# A minibinder on the helices and strands of a DUF2314 domain

The surface covered by the binder has three parts: a hydrophobic helix near the target's N-terminus, a face of β-strands bordered by an acidic loop, and a helical patch rich in methionine near the C-terminus. The target is a DUF2314 domain-containing protein from Pirellulales, and the binder is an 82-residue design with four helices. All structures and effects described here come from computation, and none has been measured in an experiment.

Target sequence: MKPTALLSCLAIAFSVTGCKSNPETLVVGGYDEAEMASATDRAISEVDAFISDLISERSEHYAVKAPIEDGGVTEHFWLTGVSFSNNRFTGTIDNEPGIVSNVTMGQQYSLGKTEISDWMFIRDGKMHGNYTMRPLLATMPEAEANMYRQMFATP

Starting binder: MARRLYAEILAEVRRIGAGRMSRRRKRRILIRLARFRMRRRGSSDDEIHVAVVLIRLATNEELEHLFNGVIEQVEREMEAEQ

Binder helix 3 lies across the middle of the site. Helix 2 reaches the target's acidic loop with arginines and, together with helix 4, surrounds target F14. Each round makes one or more swaps in the parent, the best design so far, and is judged against it.

## Around the target's N-terminal helix

Round 1 makes the swap I9→V in binder helix 1, and predicted affinity increases. Neither side chain keeps up any contact with the target, so the interface offers no explanation. Removing a methyl group may alter how the binder's own helices fit together. The V9 design becomes the parent.

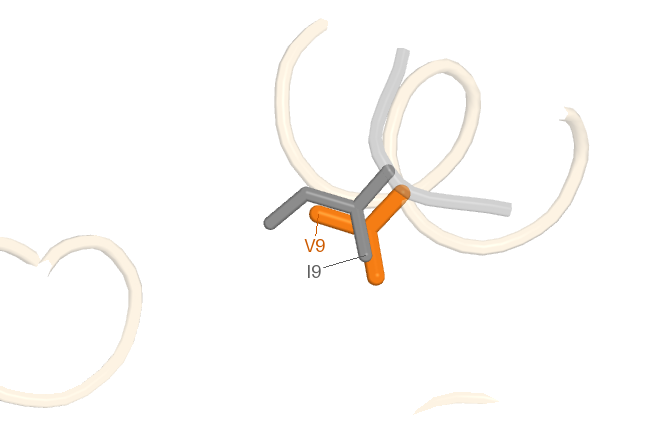
The I9→V swap, with no target residue near enough to draw; in the close-ups the old side chain is gray, the new one orange and target residues blue. Throughout, dashed lines are the polar contacts of just the one model drawn; some don't hold up in repeat predictions, and the text doesn't count them.

In round 2, L54→S/Q73→E leaves predicted affinity about where it was. Binder L54 nestles among target L6, C9, L10 and M151, whereas serine only grazes C9. At 73, glutamate gives up the glutamine's hydrogen bond to the backbone of target F14 and its contact with V16. Binder R41 also leaves target I12. The contacts do not explain why these losses cost so little, and the parent is kept.

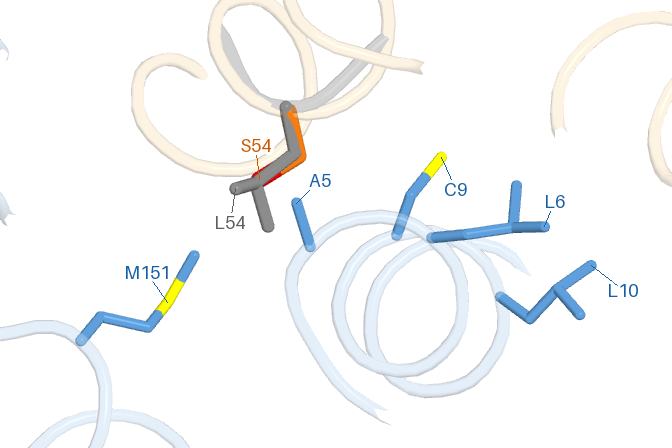
The L54→S swap beside target L6, C9, L10 and M151.

With L33→R/V70→I in round 3, predicted affinity falls sharply. In the parent, binder V70 rests against target F14 and L33 brushes the same ring. Neither replacement holds a contact, the binder shifts, and its L66 and Q73 lose target F14 and V16, respectively. A new charge or extra bulk beside the ring could be responsible, but the two cannot be separated here.

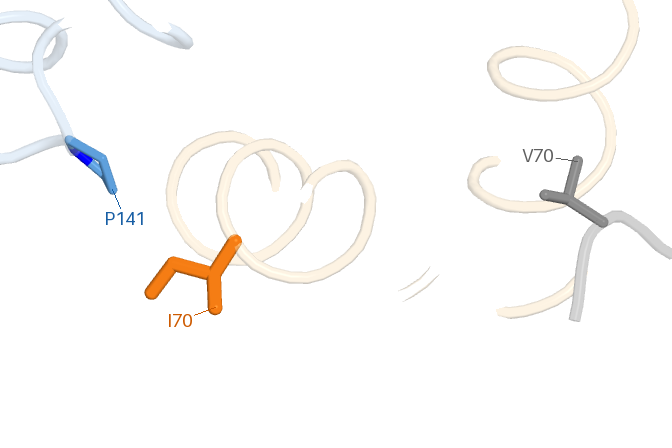
The V70→I swap near target P141, with the old binder laid onto the new pose.

Round 4 tries G69→A in helix 4, with no appreciable change in predicted affinity. Alanine generally suits a helix better than glycine, but neither engages the target here, and the swap is not carried forward.

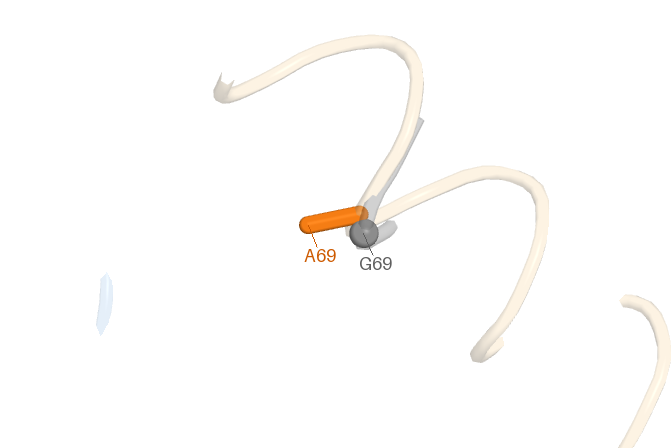
The G69→A swap, with no target residue close enough to be drawn.

Q73→E returns alone in round 5 and performs on a par with the parent in silico. The hydrogen bond to the backbone of target F14 disappears, as expected when an amide donor becomes a carboxylate, and only a light touch on target V16 remains. That bond appears dispensable. The result also suggests that L54→S was close to neutral in round 2.

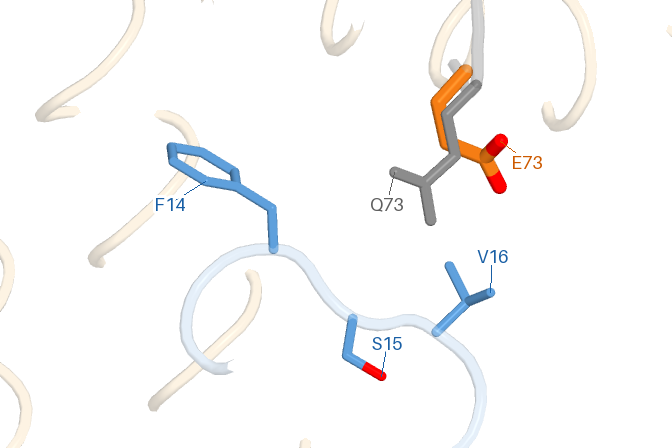
The Q73→E swap beside target F14, S15 and V16.

Round 6 takes the same position in another direction with Q73→W, which underperforms badly in silico. Tryptophan finds no lasting partner and the binder moves, separating its R35 from target M105 and its R41 from target I12. Since glutamate also loses the hydrogen bond and is tolerated, the size of the indole is the likelier problem.

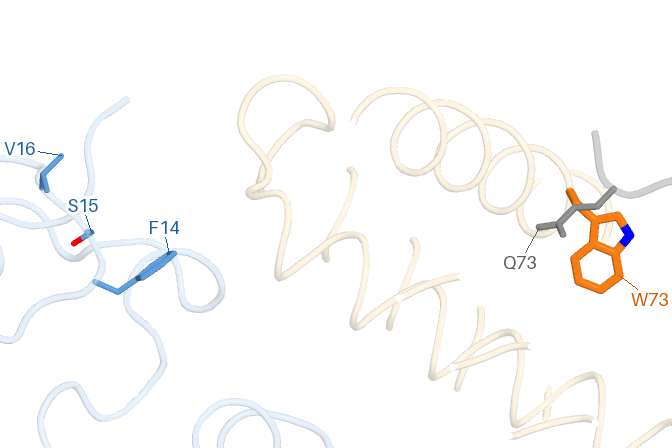
The Q73→W swap beside target F14, S15 and V16.

## Helix 3 and its flanking helices

Predicted affinity decreases steeply in round 7, which combines R37→L/E47→W. In the parent, binder R37 leans on target F14, while E47 lies against target M140 and Y148, close to the like charge of E144. Removing that repulsion might seem helpful, yet the variant cannot be placed on the target with any certainty. Tryptophan may be too large for the site, although the leucine could also contribute.

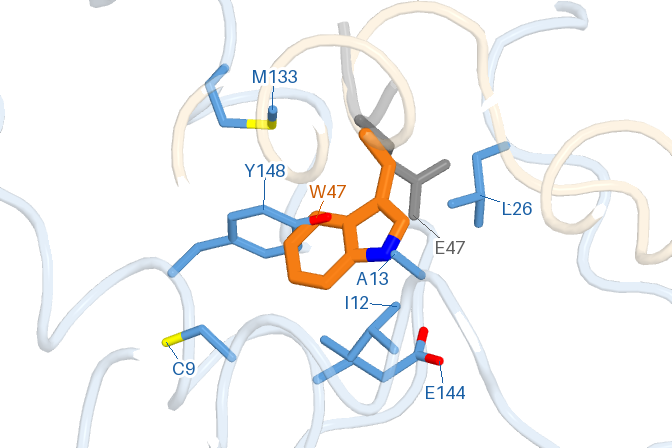
The E47→W swap, laid onto the earlier design's pose, among target residues including M133, E144 and Y148.

Round 8 adds a single carbon with V50→L, and predicted affinity falls a long way. Leucine meets the same target residues as valine, M127, Y148 and M151, but the binder is displaced and its E62 comes away from target L6. This hydrophobic pocket seems to fit valine closely, so that a longer side chain reaches the same partners only by moving the whole binder.

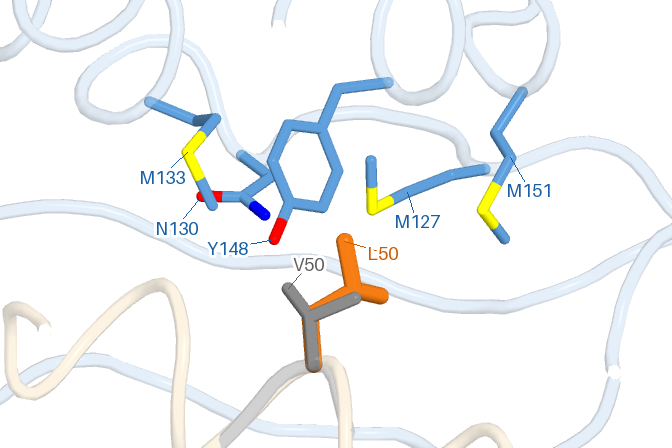
The V50→L swap among target M127, M133, Y148 and M151.

The swap in round 9 is R37→M, and predicted affinity holds steady. Methionine lies against target F14 as the arginine does, though binder Q73 loses its contact with target V16. A long, flexible side chain appears to be enough here, with or without a charge. This points tentatively toward E47→W in round 7, but branched leucine need not behave like methionine. The parent retains R37.

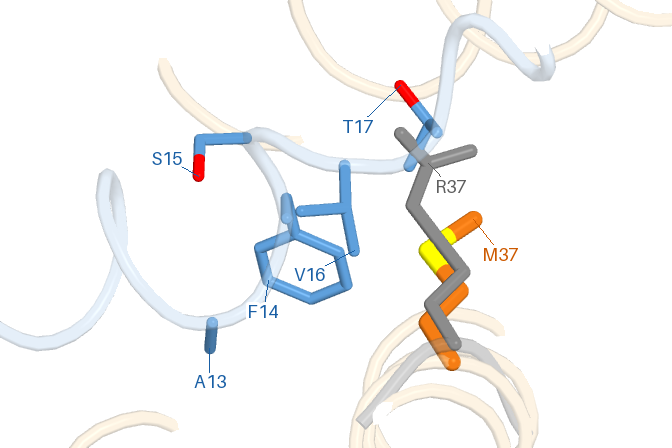
The R37→M swap beside target A13, F14, S15 and V16.

Round 10 pairs L33→I/E77→H, and the variant underperforms in silico. Isoleucine sits more firmly against target F14 than leucine does, while histidine loses the glutamate's faint contact with target V16. Elsewhere, binder R39 gains a salt bridge to target E96 and binder V53 reaches target H61, but binder R41 and D46 lose target I12 and M133. These mixed changes single out neither swap, and they show that a closer local contact can accompany a poorer overall prediction.

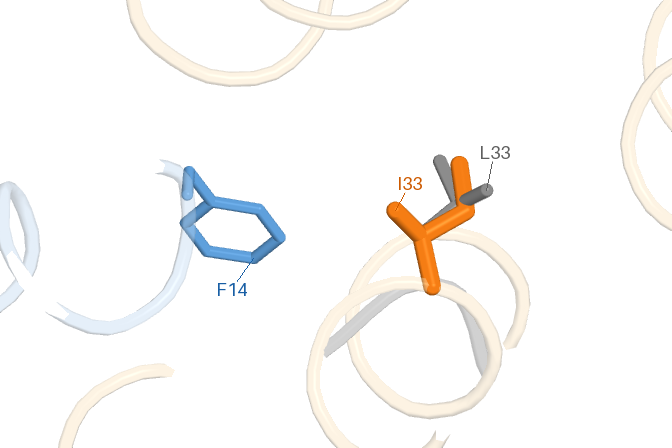
The L33→I swap next to target F14.

Reversing a charge with E62→K in round 11 makes little difference to predicted affinity. Binder E62 touches target P3 and L6, and lysine settles against neither. These contacts at the edge of the site appear to contribute little, and the parent is unchanged.

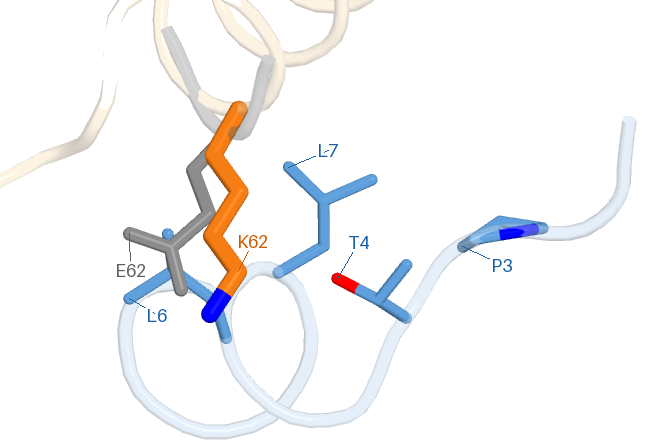
The E62→K swap near target P3, T4, L6 and L7.

In round 12, Y6→F/H49→A brings a large decrease in predicted affinity. Binder position 6 stays off the interface with either ring. Binder H49 normally rests against target W78 on the strand face, but the variant adopts a different pose, with A49 beside target M151. Losing the ring at 49 plausibly removes an anchor, although an effect of F6 on the binder's fold cannot be excluded.

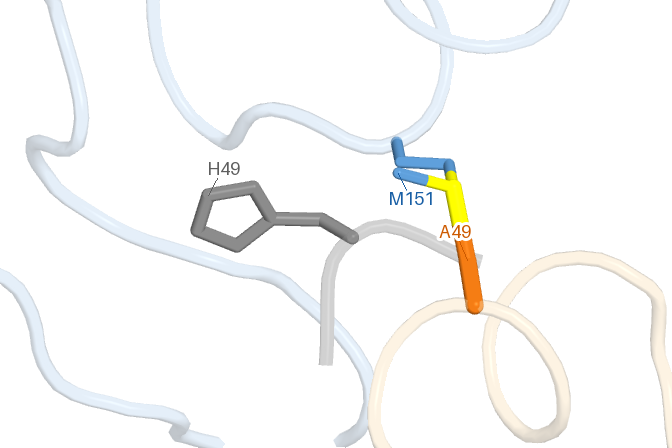
The H49→A swap near target M151, with the old binder laid onto the new pose.

Round 13 makes two conservative swaps, R35→K/I55→V, and predicted affinity falls heavily. Binder R35 forms a salt bridge with target D94, hydrogen-bonds to its backbone and lies along M105; lysine keeps the charge but none of these contacts. The shorter valine likewise loses the hold of binder I55 on target L10 and F14. The pose shifts, and binder D46 and R56 lose contact with target M133 and H61. Either the forked guanidinium or the isoleucine's reach may be needed, or both.

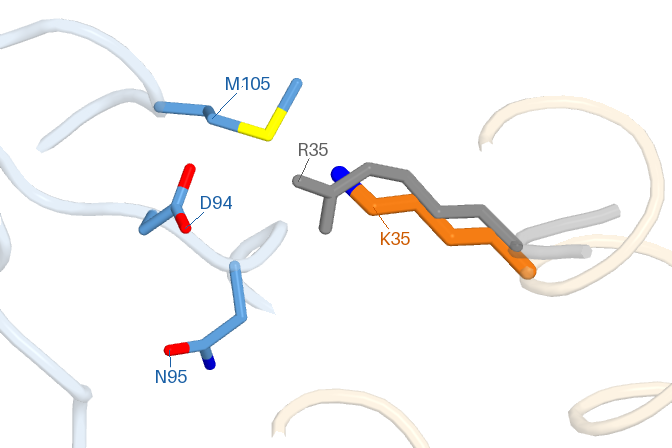
The R35→K swap beside target D94, N95 and M105.

R37→M/V50→E, in round 14, underperforms by a wide margin in silico. No reliable binding arrangement emerges. Because R37→M alone is neutral in this same parent, V50→E is the probable cause. It would bury a carboxylate among target M127, Y148 and M151, where no positive charge offsets the cost of removing it from water.

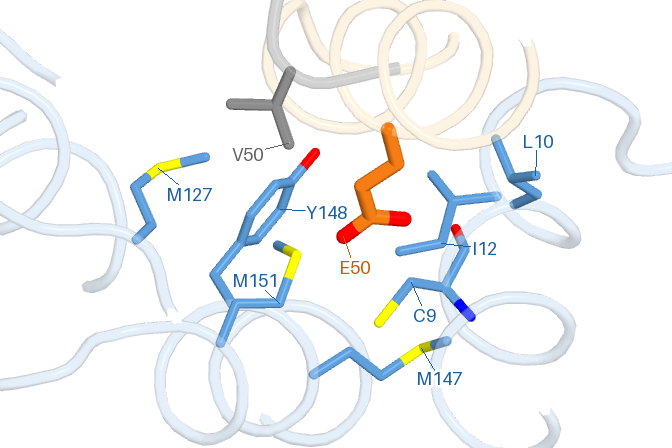
The V50→E swap, laid onto the earlier design's pose, among target residues including M127, Y148 and M151.

## The loop before helix 3, the pocket and the strand face

Round 15 introduces S43→F/L66→V, and predicted affinity rises. Binder S43, in the loop before helix 3, has no steady partner, whereas phenylalanine lies against target K20, and binder E47 gains a salt bridge to that lysine. The smaller residue at 66 trades target F14 for L10. Binder R41 loses its contacts with target I12, and binder E62 leaves target L6. The ring may supply useful nonpolar surface, but the gain belongs to the pair, and both swaps enter the parent.

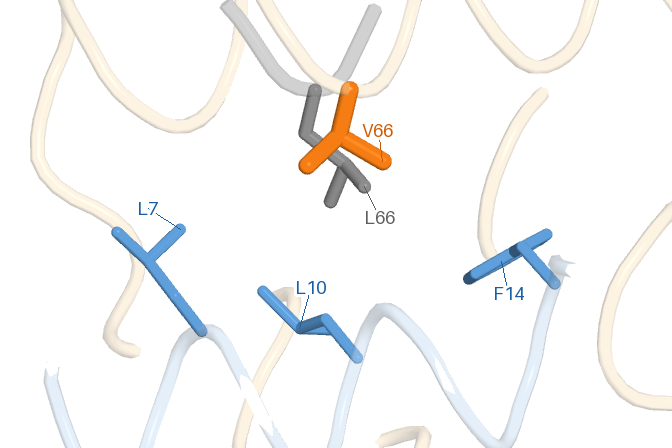
The L66→V swap beside target L7, L10 and F14.

Predicted affinity decreases with L54→T/R56→M in round 16. Threonine touches target L6 and L10, but loses the leucine's contacts with C9 and M151. Methionine stays against target H61 and adds I122, while giving up the arginine's salt bridge to D94. As the binder shifts, its H49 gains hydrogen bonds to target W78 and N130, but its R35, R39 and F43 lose target M105, P97 and K20. Given the earlier tolerance of serine at 54, the missing salt bridge is the more plausible cause, though it is not tested alone.

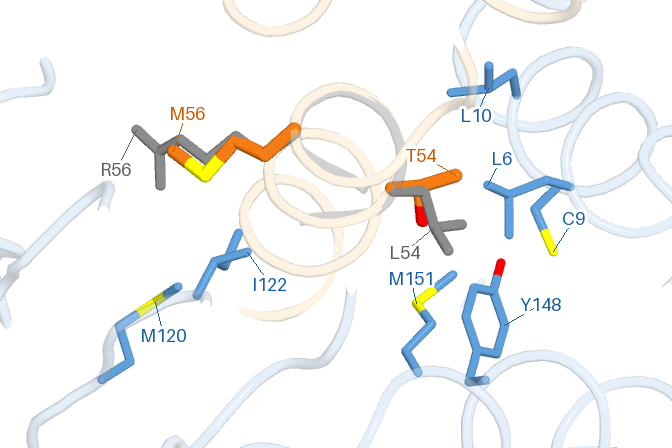
The L54→T/R56→M swaps among target L6, C9, L10, I122 and M151, with the old binder laid onto the new pose.

Round 17 tests F43→E, and the decrease in predicted affinity is large. Glutamate might be expected to pair with target K20, which the phenylalanine touches, but the model no longer finds a dependable pose. Earlier parents manage with serine here, so loss of the ring is unlikely to be the whole reason. Another negative charge near binder D45, D46 and E47 and target E144 may be unfavorable.

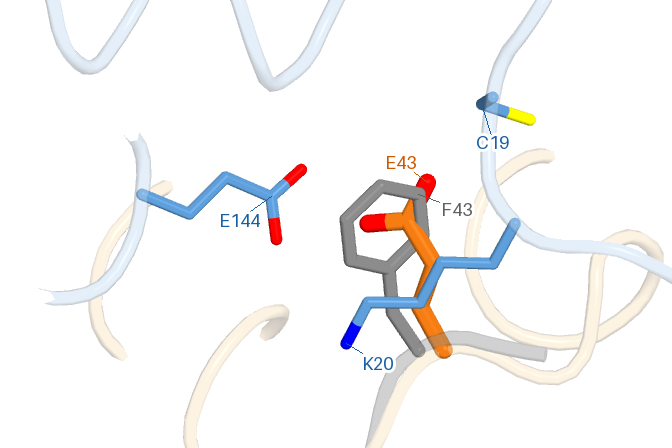
The F43→E swap, laid onto the earlier design's pose, near target C19, K20 and E144.

In round 18, V50→E/R56→Y sends predicted affinity far below the parent's, and the binder's placement is again uncertain. Tyrosine cannot reproduce the salt bridge from binder R56 to target D94. Even so, the resemblance to round 14 suggests that a charge in the pocket formed by target M127, Y148 and M151 could account for the result by itself.

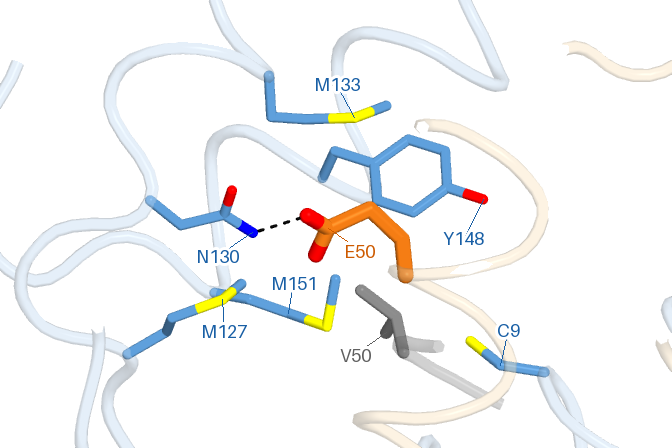
The V50→E swap among target M127, M133, Y148 and M151.

Round 19 makes the single swap H49→F, which outperforms the parent in silico. Histidine touches only target W78, while phenylalanine keeps that neighbor and extends to A63, T80, D94 and M120. Binder R39 also gains a salt bridge to target E96, and binder R41 a hydrogen bond to the backbone of target A13. A slightly larger, nonpolar ring probably fills this part of the strand face better, which agrees with the poor showing of the alanine variant in round 12. The swap is kept.

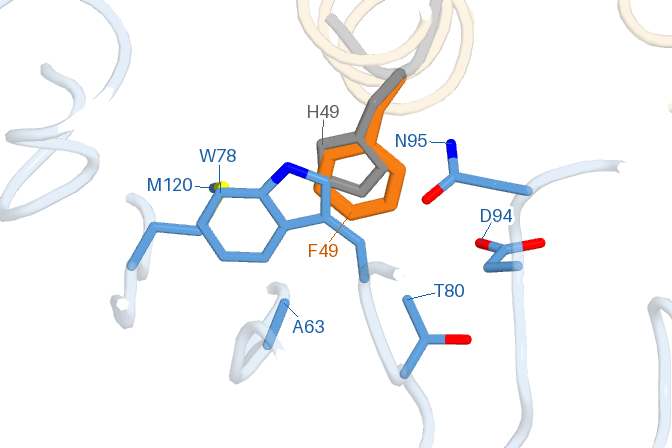
The H49→F swap among target A63, W78, T80, D94 and M120.

## What the target wants

The best design overall carries I9→V/S43→F/H49→F/L66→V, and its predicted affinity is far higher than that of the starting binder. In its confidently modelled complex, binder F43 now rests against target I12 and binder V66 against target L6, so their partners vary between models.

Final binder: MARRLYAEVLAEVRRIGAGRMSRRRKRRILIRLARFRMRRRGFSDDEIFVAVVLIRLATNEELEHVFNGVIEQVEREMEAEQ

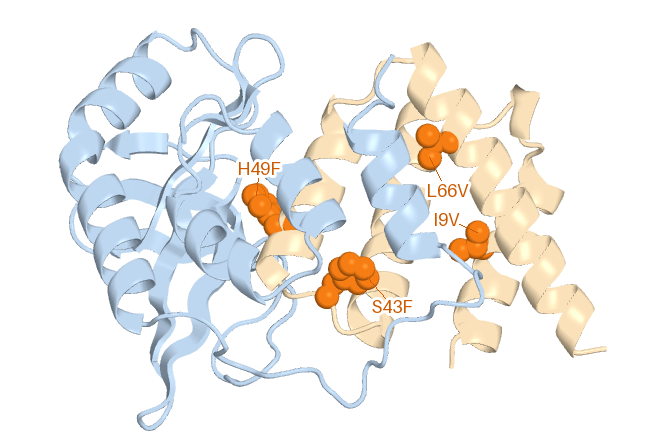
The whole final complex, with the target pale blue, the binder pale orange and the side chains that differ from the start shown as orange spheres.

The predictions favor a closely fitted hydrophobic center on binder helix 3. Position 49 does best with phenylalanine against target W78 and M120, and position 50 with valine against target M127, Y148 and M151. Binder V53, L54, I55 and L57 extend this surface, although 54 tolerates serine.

Around that center, the models support keeping binder R35 and R56 for target D94, and L33 and V70 beside target F14, with the caution that these were changed only in pairs. Binder R39 and D46, never swapped, form salt bridges with target E96 and K65. F43 and V66 are favored together, and V9 helps without touching the target. Binder positions 37, 62, 69 and 73 accept modest changes without gain.

The predictions argue against extra length or negative charge at binder position 50, an acid at 43, and tryptophan at 73. Less certainly, they also disfavor tryptophan at 47 and removal of the ring at 49.